# A minibinder on the surface of a FeoA family protein

The binder covered a patch where a helix, nearby strands and connecting loops met, with hydrophobic side chains bordered by charged ones. This surface belonged to the target, a FeoA family protein from Geminocystaceae.

Target sequence: MSNYFPLSDLKVGSQAIVAKLETQDEGIIRHLMAMGVIQGVNISLESKFPSYVLSVGKSRTALDKETASIIYVSQD

Starting binder, a helical design of 79 residues: MSESERERRVSELFERFIDILFEAQKRAQKSGIPYSEAKREARAEIEREFSPEDLRLIEESARRDGVIEAVYRSIFKVN

The two are predicted to dock like this:
Amino acid sequence: MSNYFPLSDLKVGSQAIVAKLETQDEGIIRHLMAMGVIQGVNISLESKFPSYVLSVGKSRTALDKETASIIYVSQD
Amino acid sequence: MSESERERRVSELFERFIDILFEAQKRAQKSGIPYSEAKREARAEIEREFSPEDLRLIEESARRDGVIEAVYRSIFKVN
């Protein structure tokens, strides 16, 4: 069974699999999906300050803290 | 097909991929079924709706765009 935890607990420089998006806001969900932040997708956390920066493959995306706070990930 | 036309078509297909995946995820959440089943349903719908040529365009674009790659692999990854 995978353990999952908030993106804010992921160590900068490490990879994880997106486990879930903790929101009922369809606009936020679609926005994240369009950036490649989808359950089952591998991401890397490049920074948390001044904003969250994620790598999805060769693409990078920046998220504000509020948006990043709904992302849960797993590592195995 | 010109580069502009290809880019426009890929954008249309990508938006449709996202719509299909989002709606499948929403149905799965409402029904209480696993997300893996939602992805299988999304894959089947895409395979019915999209021509092999369209799927090739997306696959080729995925080689150059990490977001498109992630969406493509989310639907078509097989283990």
């Amino acid at each position: 069974m995978s353990n999952y935890f908030p993106l804010s607990d992921l160590k900068v420089g490490s990879q994880a699999i997106v486990a879930k998006l903790e929101t009922q806001d369809e606009g936020i969900i679609r926005h994240l999906m369009a950036m490649g932040v989808i359950q089952g997708v591998n991401i890397s956390l490049e920074s948390k300050f001044p904003s969250y920066v994620l790598s999805v493959g060769k693409s990078r995306t920046a998220l504000d803290k509020e948006t990043a706070s709904i992302i849960y990930v797993s590592q195995d | 097909m010109s580069e502009s036309e290809r880019e426009r078509r890929v954008s249309e297909l990508f938006e449709r991929f996202i719509d299909i995946l989002f709606e499948a995820q929403k149905r799965a959440q409402k029904s209480g079924i696993p997300y893996s089943e939602a992805k299988r349903e999304a894959r089947a719908e895409i395979e019915r709706e999209f021509s092999p040529e369209d799927l090739r365009l997306i696959e080729e674009s995925a080689r150059r765009d990490g977001v498109i790659e992630a969406v493509y692999r989310s639907i078509f990854k097989v283990n």

All structures and outcomes here were computed rather than measured, and real binding may differ.

In the starting model, Phe14, Ile18, Leu21 and Phe22 of the binder's first helix covered the area around target Met33 and Ala34. Binder Asp19 and Lys26 formed salt bridges with target Arg30 and Glu26, respectively, and Tyr35 in the second helix rested on target Gln39. Binder Arg63 and Gly66 made backbone hydrogen bonds to target Lys58 and Ser59, while Val67, Ala70 and Val71 of the fourth helix met target Met35, Val41 and Ile38.

Each mutant was built from and compared with the baseline, the best design up to that point.

## The first helix and binder position 70

After Arg8→Ala, the predicted interaction was undisturbed, and the baseline stayed. Neither side chain at this first-helix position made steady contact with the target, so there was apparently little to lose.

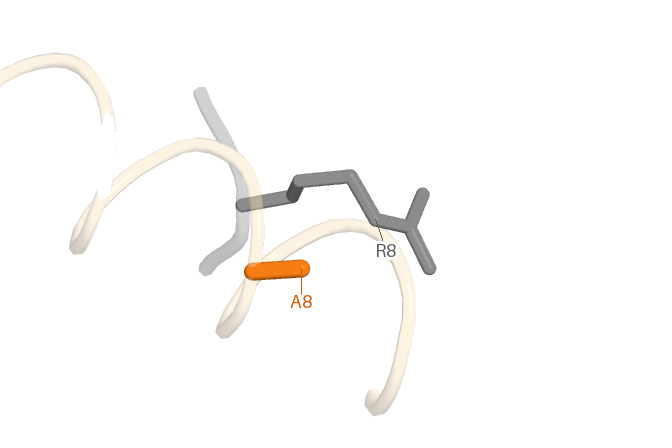
Arg8→Ala, with the old side chain gray and the new one orange; target residues, blue in close-ups, are too distant to appear. The close-ups each come from a single predicted structure, whose polar contacts are dashed; the description keeps to bonds found in a majority of the models.

Phe22→Leu with Ala70→Lys, set against the baseline, left the predicted advantage with the baseline. Phenylalanine had spanned target Glu26, Ile29, Arg30 and Met33, whereas leucine reached only Glu26 and Ile29. Lys70 lay against target Val56 instead of Val41, and the backbone hydrogen bonds of binder Arg63 and Gly66 disappeared. This mutant alone could not assign the loss to either mutation.

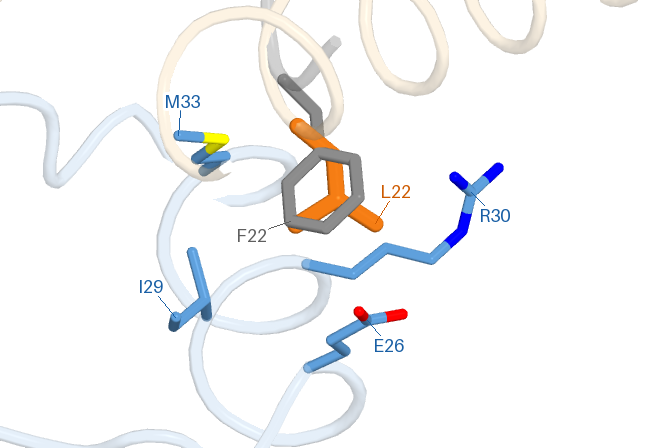
Phe22→Leu beside target Glu26, Ile29, Arg30 and Met33.

With Ser4→Ala in place, the binder was predicted to match the baseline, which was retained. This position, early in the first helix, had no lasting target contact before or after.

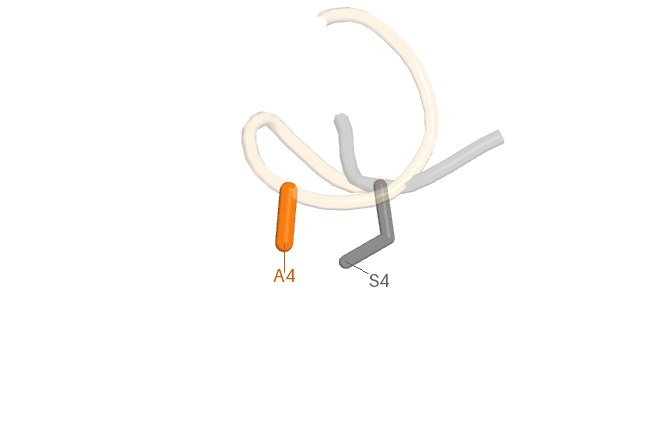
Ser4→Ala, with no target residue near enough to draw.

Modelling of Asp19→Arg with Phe22→Trp placed the mutant far below the baseline. No reliable bound arrangement emerged, so the new contacts were unknown. Arginine may have turned an attraction to target Arg30 into repulsion, and tryptophan may have been too bulky for the phenylalanine site, but these effects were not separated.

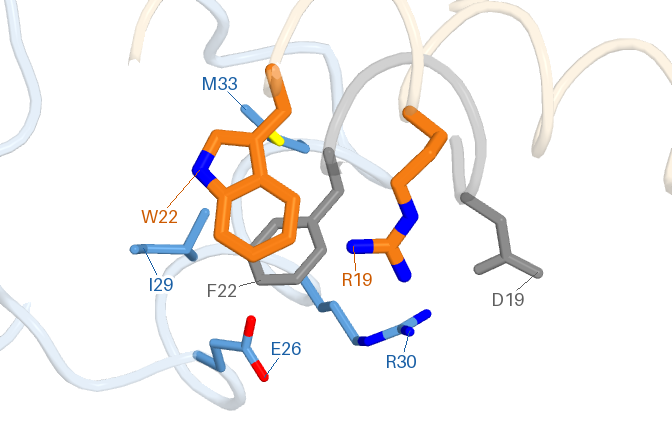
Asp19→Arg and Phe22→Trp beside target Glu26, Ile29, Arg30 and Met33.

With Leu21→Met and Ala70→Thr, the design was expected to rank below the baseline as a binder. Met21 kept leucine's contact with target Ile38 but lost Met33. Thr70 touched target Val56 as well as Val41, and binder Arg63 lost its hydrogen bond to target Lys58. Either the flexible methionine or the branched threonine could have disturbed the fit.

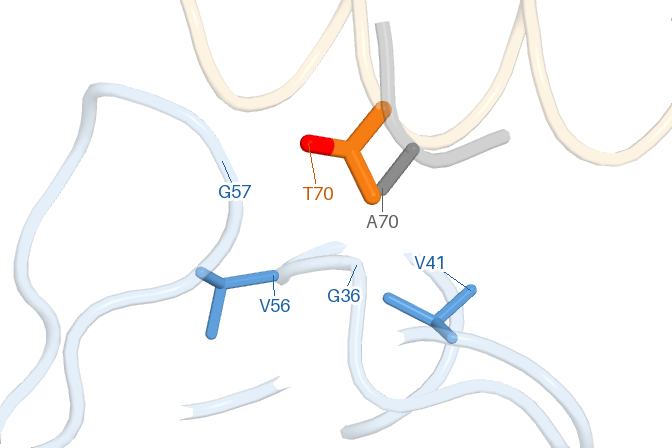
Ala70→Thr among target Gly36, Val41, Val56 and Gly57.

## The fourth helix against the target's strands

Gly66→Ala seemed to diminish predicted affinity. Alanine rested on target Gly57 and gave up glycine's backbone hydrogen bond to Ser59. Binder Arg63 also lost its bond, and binder Gln25 replaced Leu21 against target Met33. Having no side chain, glycine probably allowed a close approach that even a methyl group hindered.

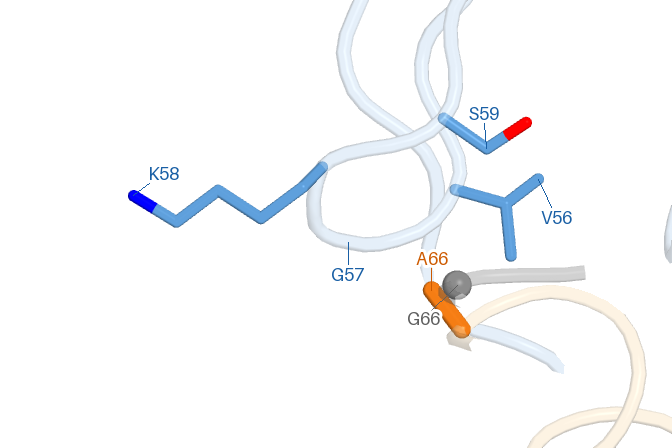
Gly66→Ala beside target Val56, Gly57, Lys58 and Ser59.

Due to Ala70→Asp, the modelled interaction was undermined. Aspartate exchanged alanine's contact with target Val41 for a hydrogen bond to the backbone of Gly57. Binder Arg63 and Gly66 lost their backbone bonds, and Gln25 again took over from Leu21 at target Met33. The new bond apparently could not repay the cost of putting a larger, charged group beside a hydrophobic surface.

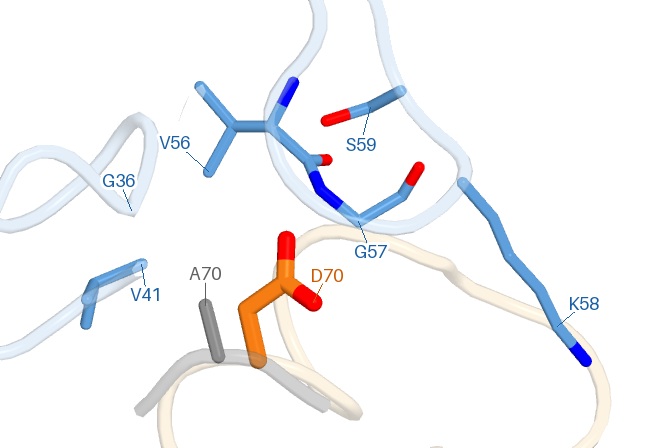
Ala70→Asp with target Val41, Gly57, Lys58, Ser59 and their neighbours.

## The rim near target Gln39 and Ala34

Lys39→Tyr versus the baseline was a tie in predicted binding, and lysine stayed. From the second helix, lysine had only grazed target Gln39. Tyrosine brushed Ile38 as well, presumably too lightly to matter.

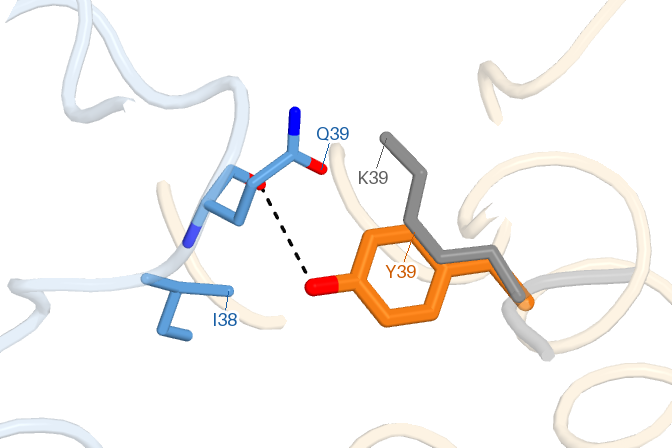
Lys39→Tyr near target Ile38 and Gln39.

With Glu15→Tyr in place, the binder was predicted to outbind the baseline, and the mutation was carried forward. Glutamate had made no steady contact from this first-helix position, while tyrosine just reached target Ala34. Its ring may have extended the hydrophobic cover, although so light a touch explained the gain only weakly.

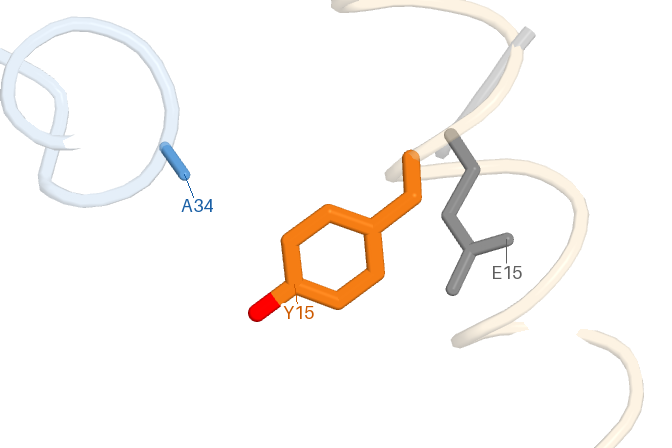
Glu15→Tyr near target Ala34.

## Around target Ser59 and Ile29

Computed binding for Gly66→Pro fell below that of the new baseline. Proline lay against target Ser59 without hydrogen bonding to it, consistent with its lack of a backbone NH. Binder Tyr35 also lost the hydrogen bond it made in this baseline to the backbone of target Gln39. As with alanine, added bulk probably obstructed a close approach.

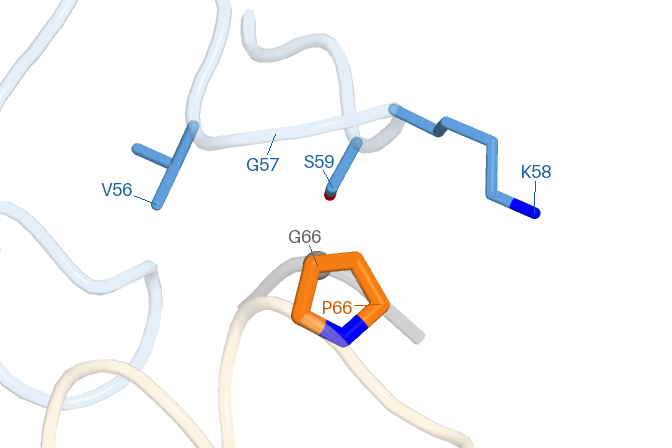
Gly66→Pro beside target Val56, Gly57, Lys58 and Ser59.

With Phe22→Leu alone, the binder was expected to rank alongside the baseline, so phenylalanine remained. Leucine held target Ile29 and Met33 but released Glu26 and Arg30. Binder Leu21 lost target Ile38, and binder Glu23 gave up a salt bridge with target Arg30 and sat near the like-charged Glu26. That all this was tolerated suggested Ala70→Lys had been the costly part of the earlier pair, though the baselines differed.

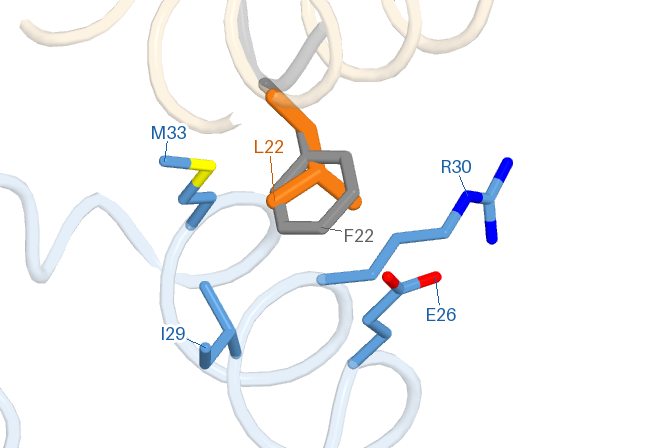
Phe22→Leu facing target Glu26, Ile29, Arg30 and Met33.

## Binder positions flanking the interface

Glu69→Lys seemed to diminish predicted affinity sharply. Neither residue at this fourth-helix position touched the target steadily, yet the hydrogen bonds from binder Tyr35 to target Gln39 and from binder Gly66 to target Ser59 vanished. Reversing the charge may have been unfavorable near the loop bearing target Lys58, but no direct contact established this.

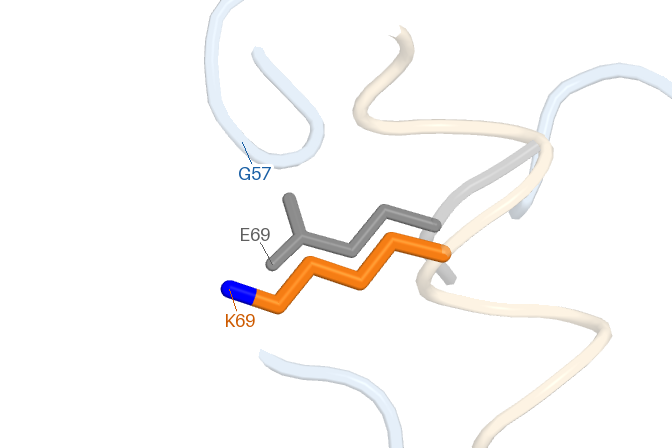
Glu69→Lys near target Gly57.

Due to Leu55→Ile, the predicted interaction was reinforced, and this mutant became the baseline. Neither isomer made lasting contact with the target from the third helix, so the contacts did not explain the gain. A change in the binder's own packing was one possibility.

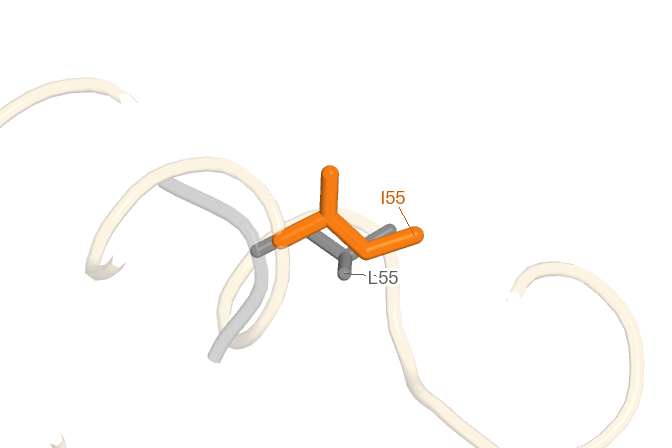
Leu55→Ile, with no target residue within drawing range.

Glu23→Gln against the baseline came out even in computed binding and was not kept. The first-helix salt bridge to target Arg30 dwindled to a glancing contact, and binder Tyr35 lost its hydrogen bond to target Gln39. The bridge appeared dispensable, perhaps because binder Asp19 also paired with that arginine.

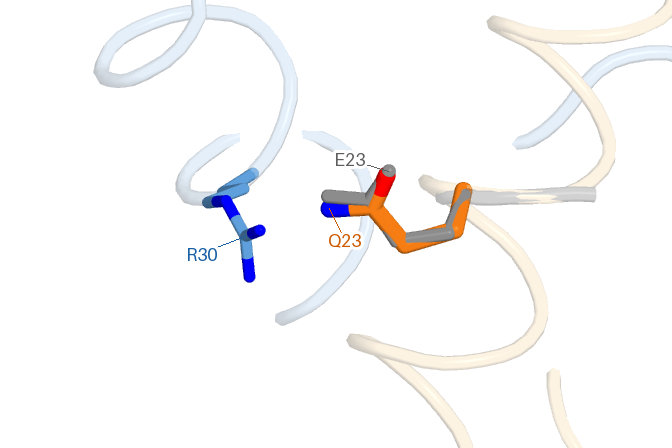
Glu23→Gln beside target Arg30.

## The contact faces of the first and fourth helices

With Val67→Trp in place, the binder was predicted to underperform the baseline by a wide margin. Tryptophan kept valine's contact with target Met35 and added packing and a backbone hydrogen bond at Ser59, while binder Ser74 reached target Ile38. However, binder Ala70 left target Val41, and binder Tyr35 lost its hydrogen bond. The large ring probably made its own contacts at the expense of the surrounding fit.

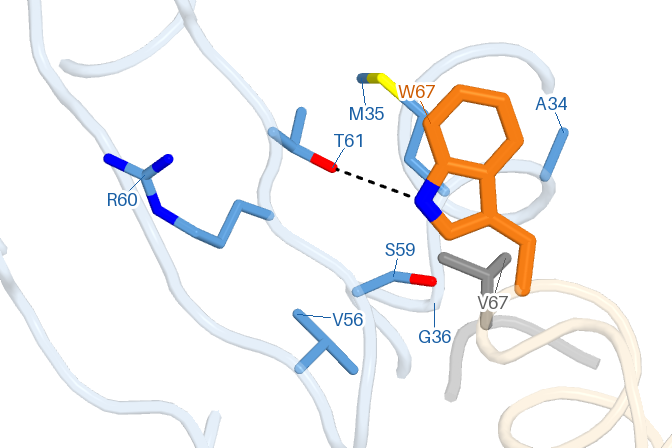
Val67→Trp with target Met35, Val56, Ser59 and surrounding residues.

Modelling of Ile18→Val with Ser74→Gln placed the mutant above the baseline, and both mutations were adopted. The smaller Val18 still covered target Met33 and Ala34. Serine had only skimmed target Ile38 and Val41, whereas the longer Gln74 settled against Val41. Binder Tyr15 now sat firmly on target Ala34, although binder Val71 lost target Ile38. Valine may have made room for the tyrosine, or glutamine's reach may have helped, but neither was tested alone.

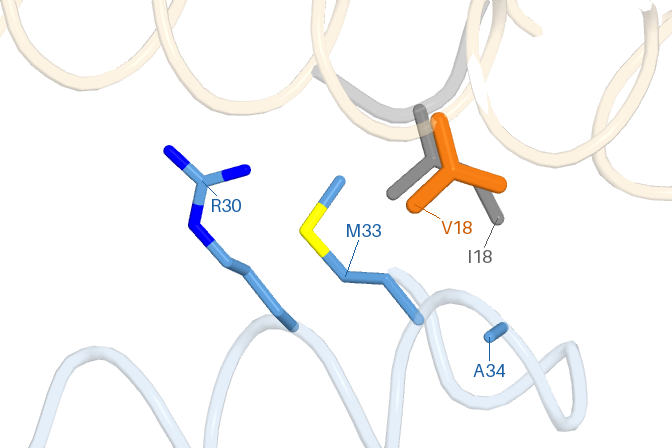
Ile18→Val beside target Arg30, Met33 and Ala34.

With Gly66→Pro introduced into this design, the binder was expected to rank far below the baseline. Proline pressed on target Lys58 and Ser59 in place of glycine's hydrogen bond, and binder Arg63 lost its bond too. Binder Val71 regained target Ile38, but Val18 and Lys26 lost their packing against target Ala34 and Glu26, respectively. The disturbance thus seemed to spread to the first helix.

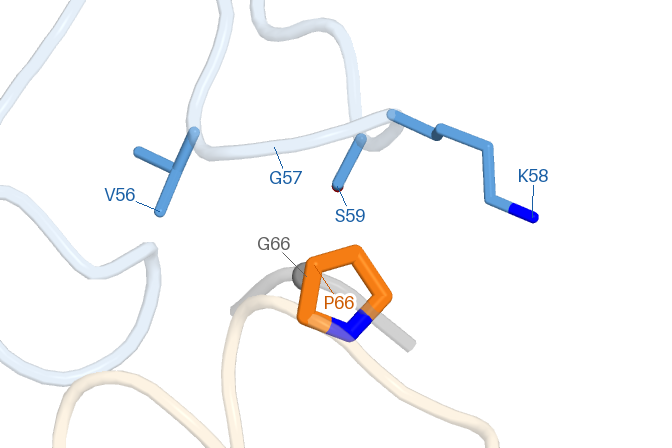
Gly66→Pro with target Val56, Gly57, Lys58 and Ser59.

Ile75→Leu seemed to leave predicted affinity intact and was not adopted. Neither side chain engaged the target steadily from this fourth-helix position. Binder Val67 gained contact with target Gly36 and binder Lys26 stopped packing against target Glu26, with no evident net effect.

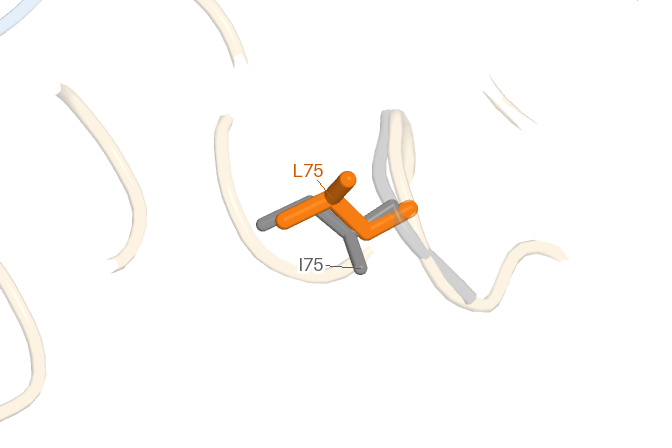
Ile75→Leu, with no target residue close enough to show.

## What this surface asked of a binder

The best design carried Glu15→Tyr, Ile18→Val, Leu55→Ile and Ser74→Gln, and its predicted binding was far better than that of the starting design.

Final sequence: MSESERERRVSELFYRFVDILFEAQKRAQKSGIPYSEAKREARAEIEREFSPEDIRLIEESARRDGVIEAVYRQIFKVN

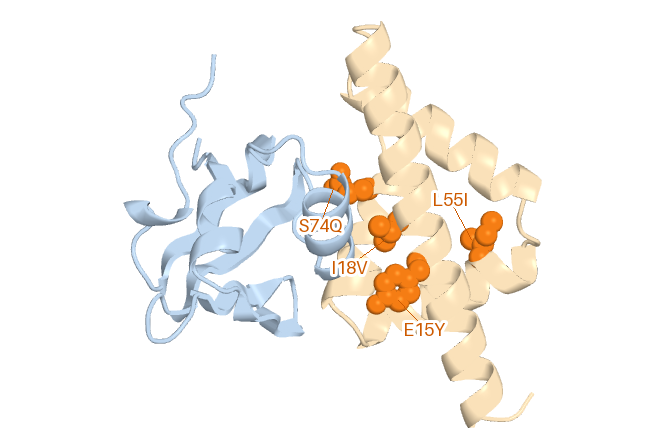
The final complex, with the target pale blue, the binder pale orange and side chains that differ from the start as orange spheres.

The predictions favored hydrophobic cover over target Ile29, Met33, Ala34 and Ile38, supplied by binder Phe14, Tyr15, Val18, Leu21 and Phe22, with leucine tolerated at position 22. Complementary charges bordered this patch: binder Asp19 and Glu23 faced target Arg30, and binder Lys26 faced target Glu26. The charge at position 23 could be spared.

Along the target's strands and loops, the models favored a close fit that preserved the backbone hydrogen bonds of binder Arg63 and Gly66. That meant glycine at binder position 66, a compact valine at 67 against target Met35, and a small alanine at 70 against target Val41. Binder Gln74 also reached Val41, and Tyr35 held target Gln39. Away from the contact surface, isoleucine was preferred at binder position 55 for reasons that remained unclear.

The predictions argued against alanine or proline at binder position 66, tryptophan at 67, lysine at 69, aspartate and probably other larger residues at 70, and Arg19 combined with Trp22. A new contact was no guarantee of better predicted binding when the surrounding fit suffered.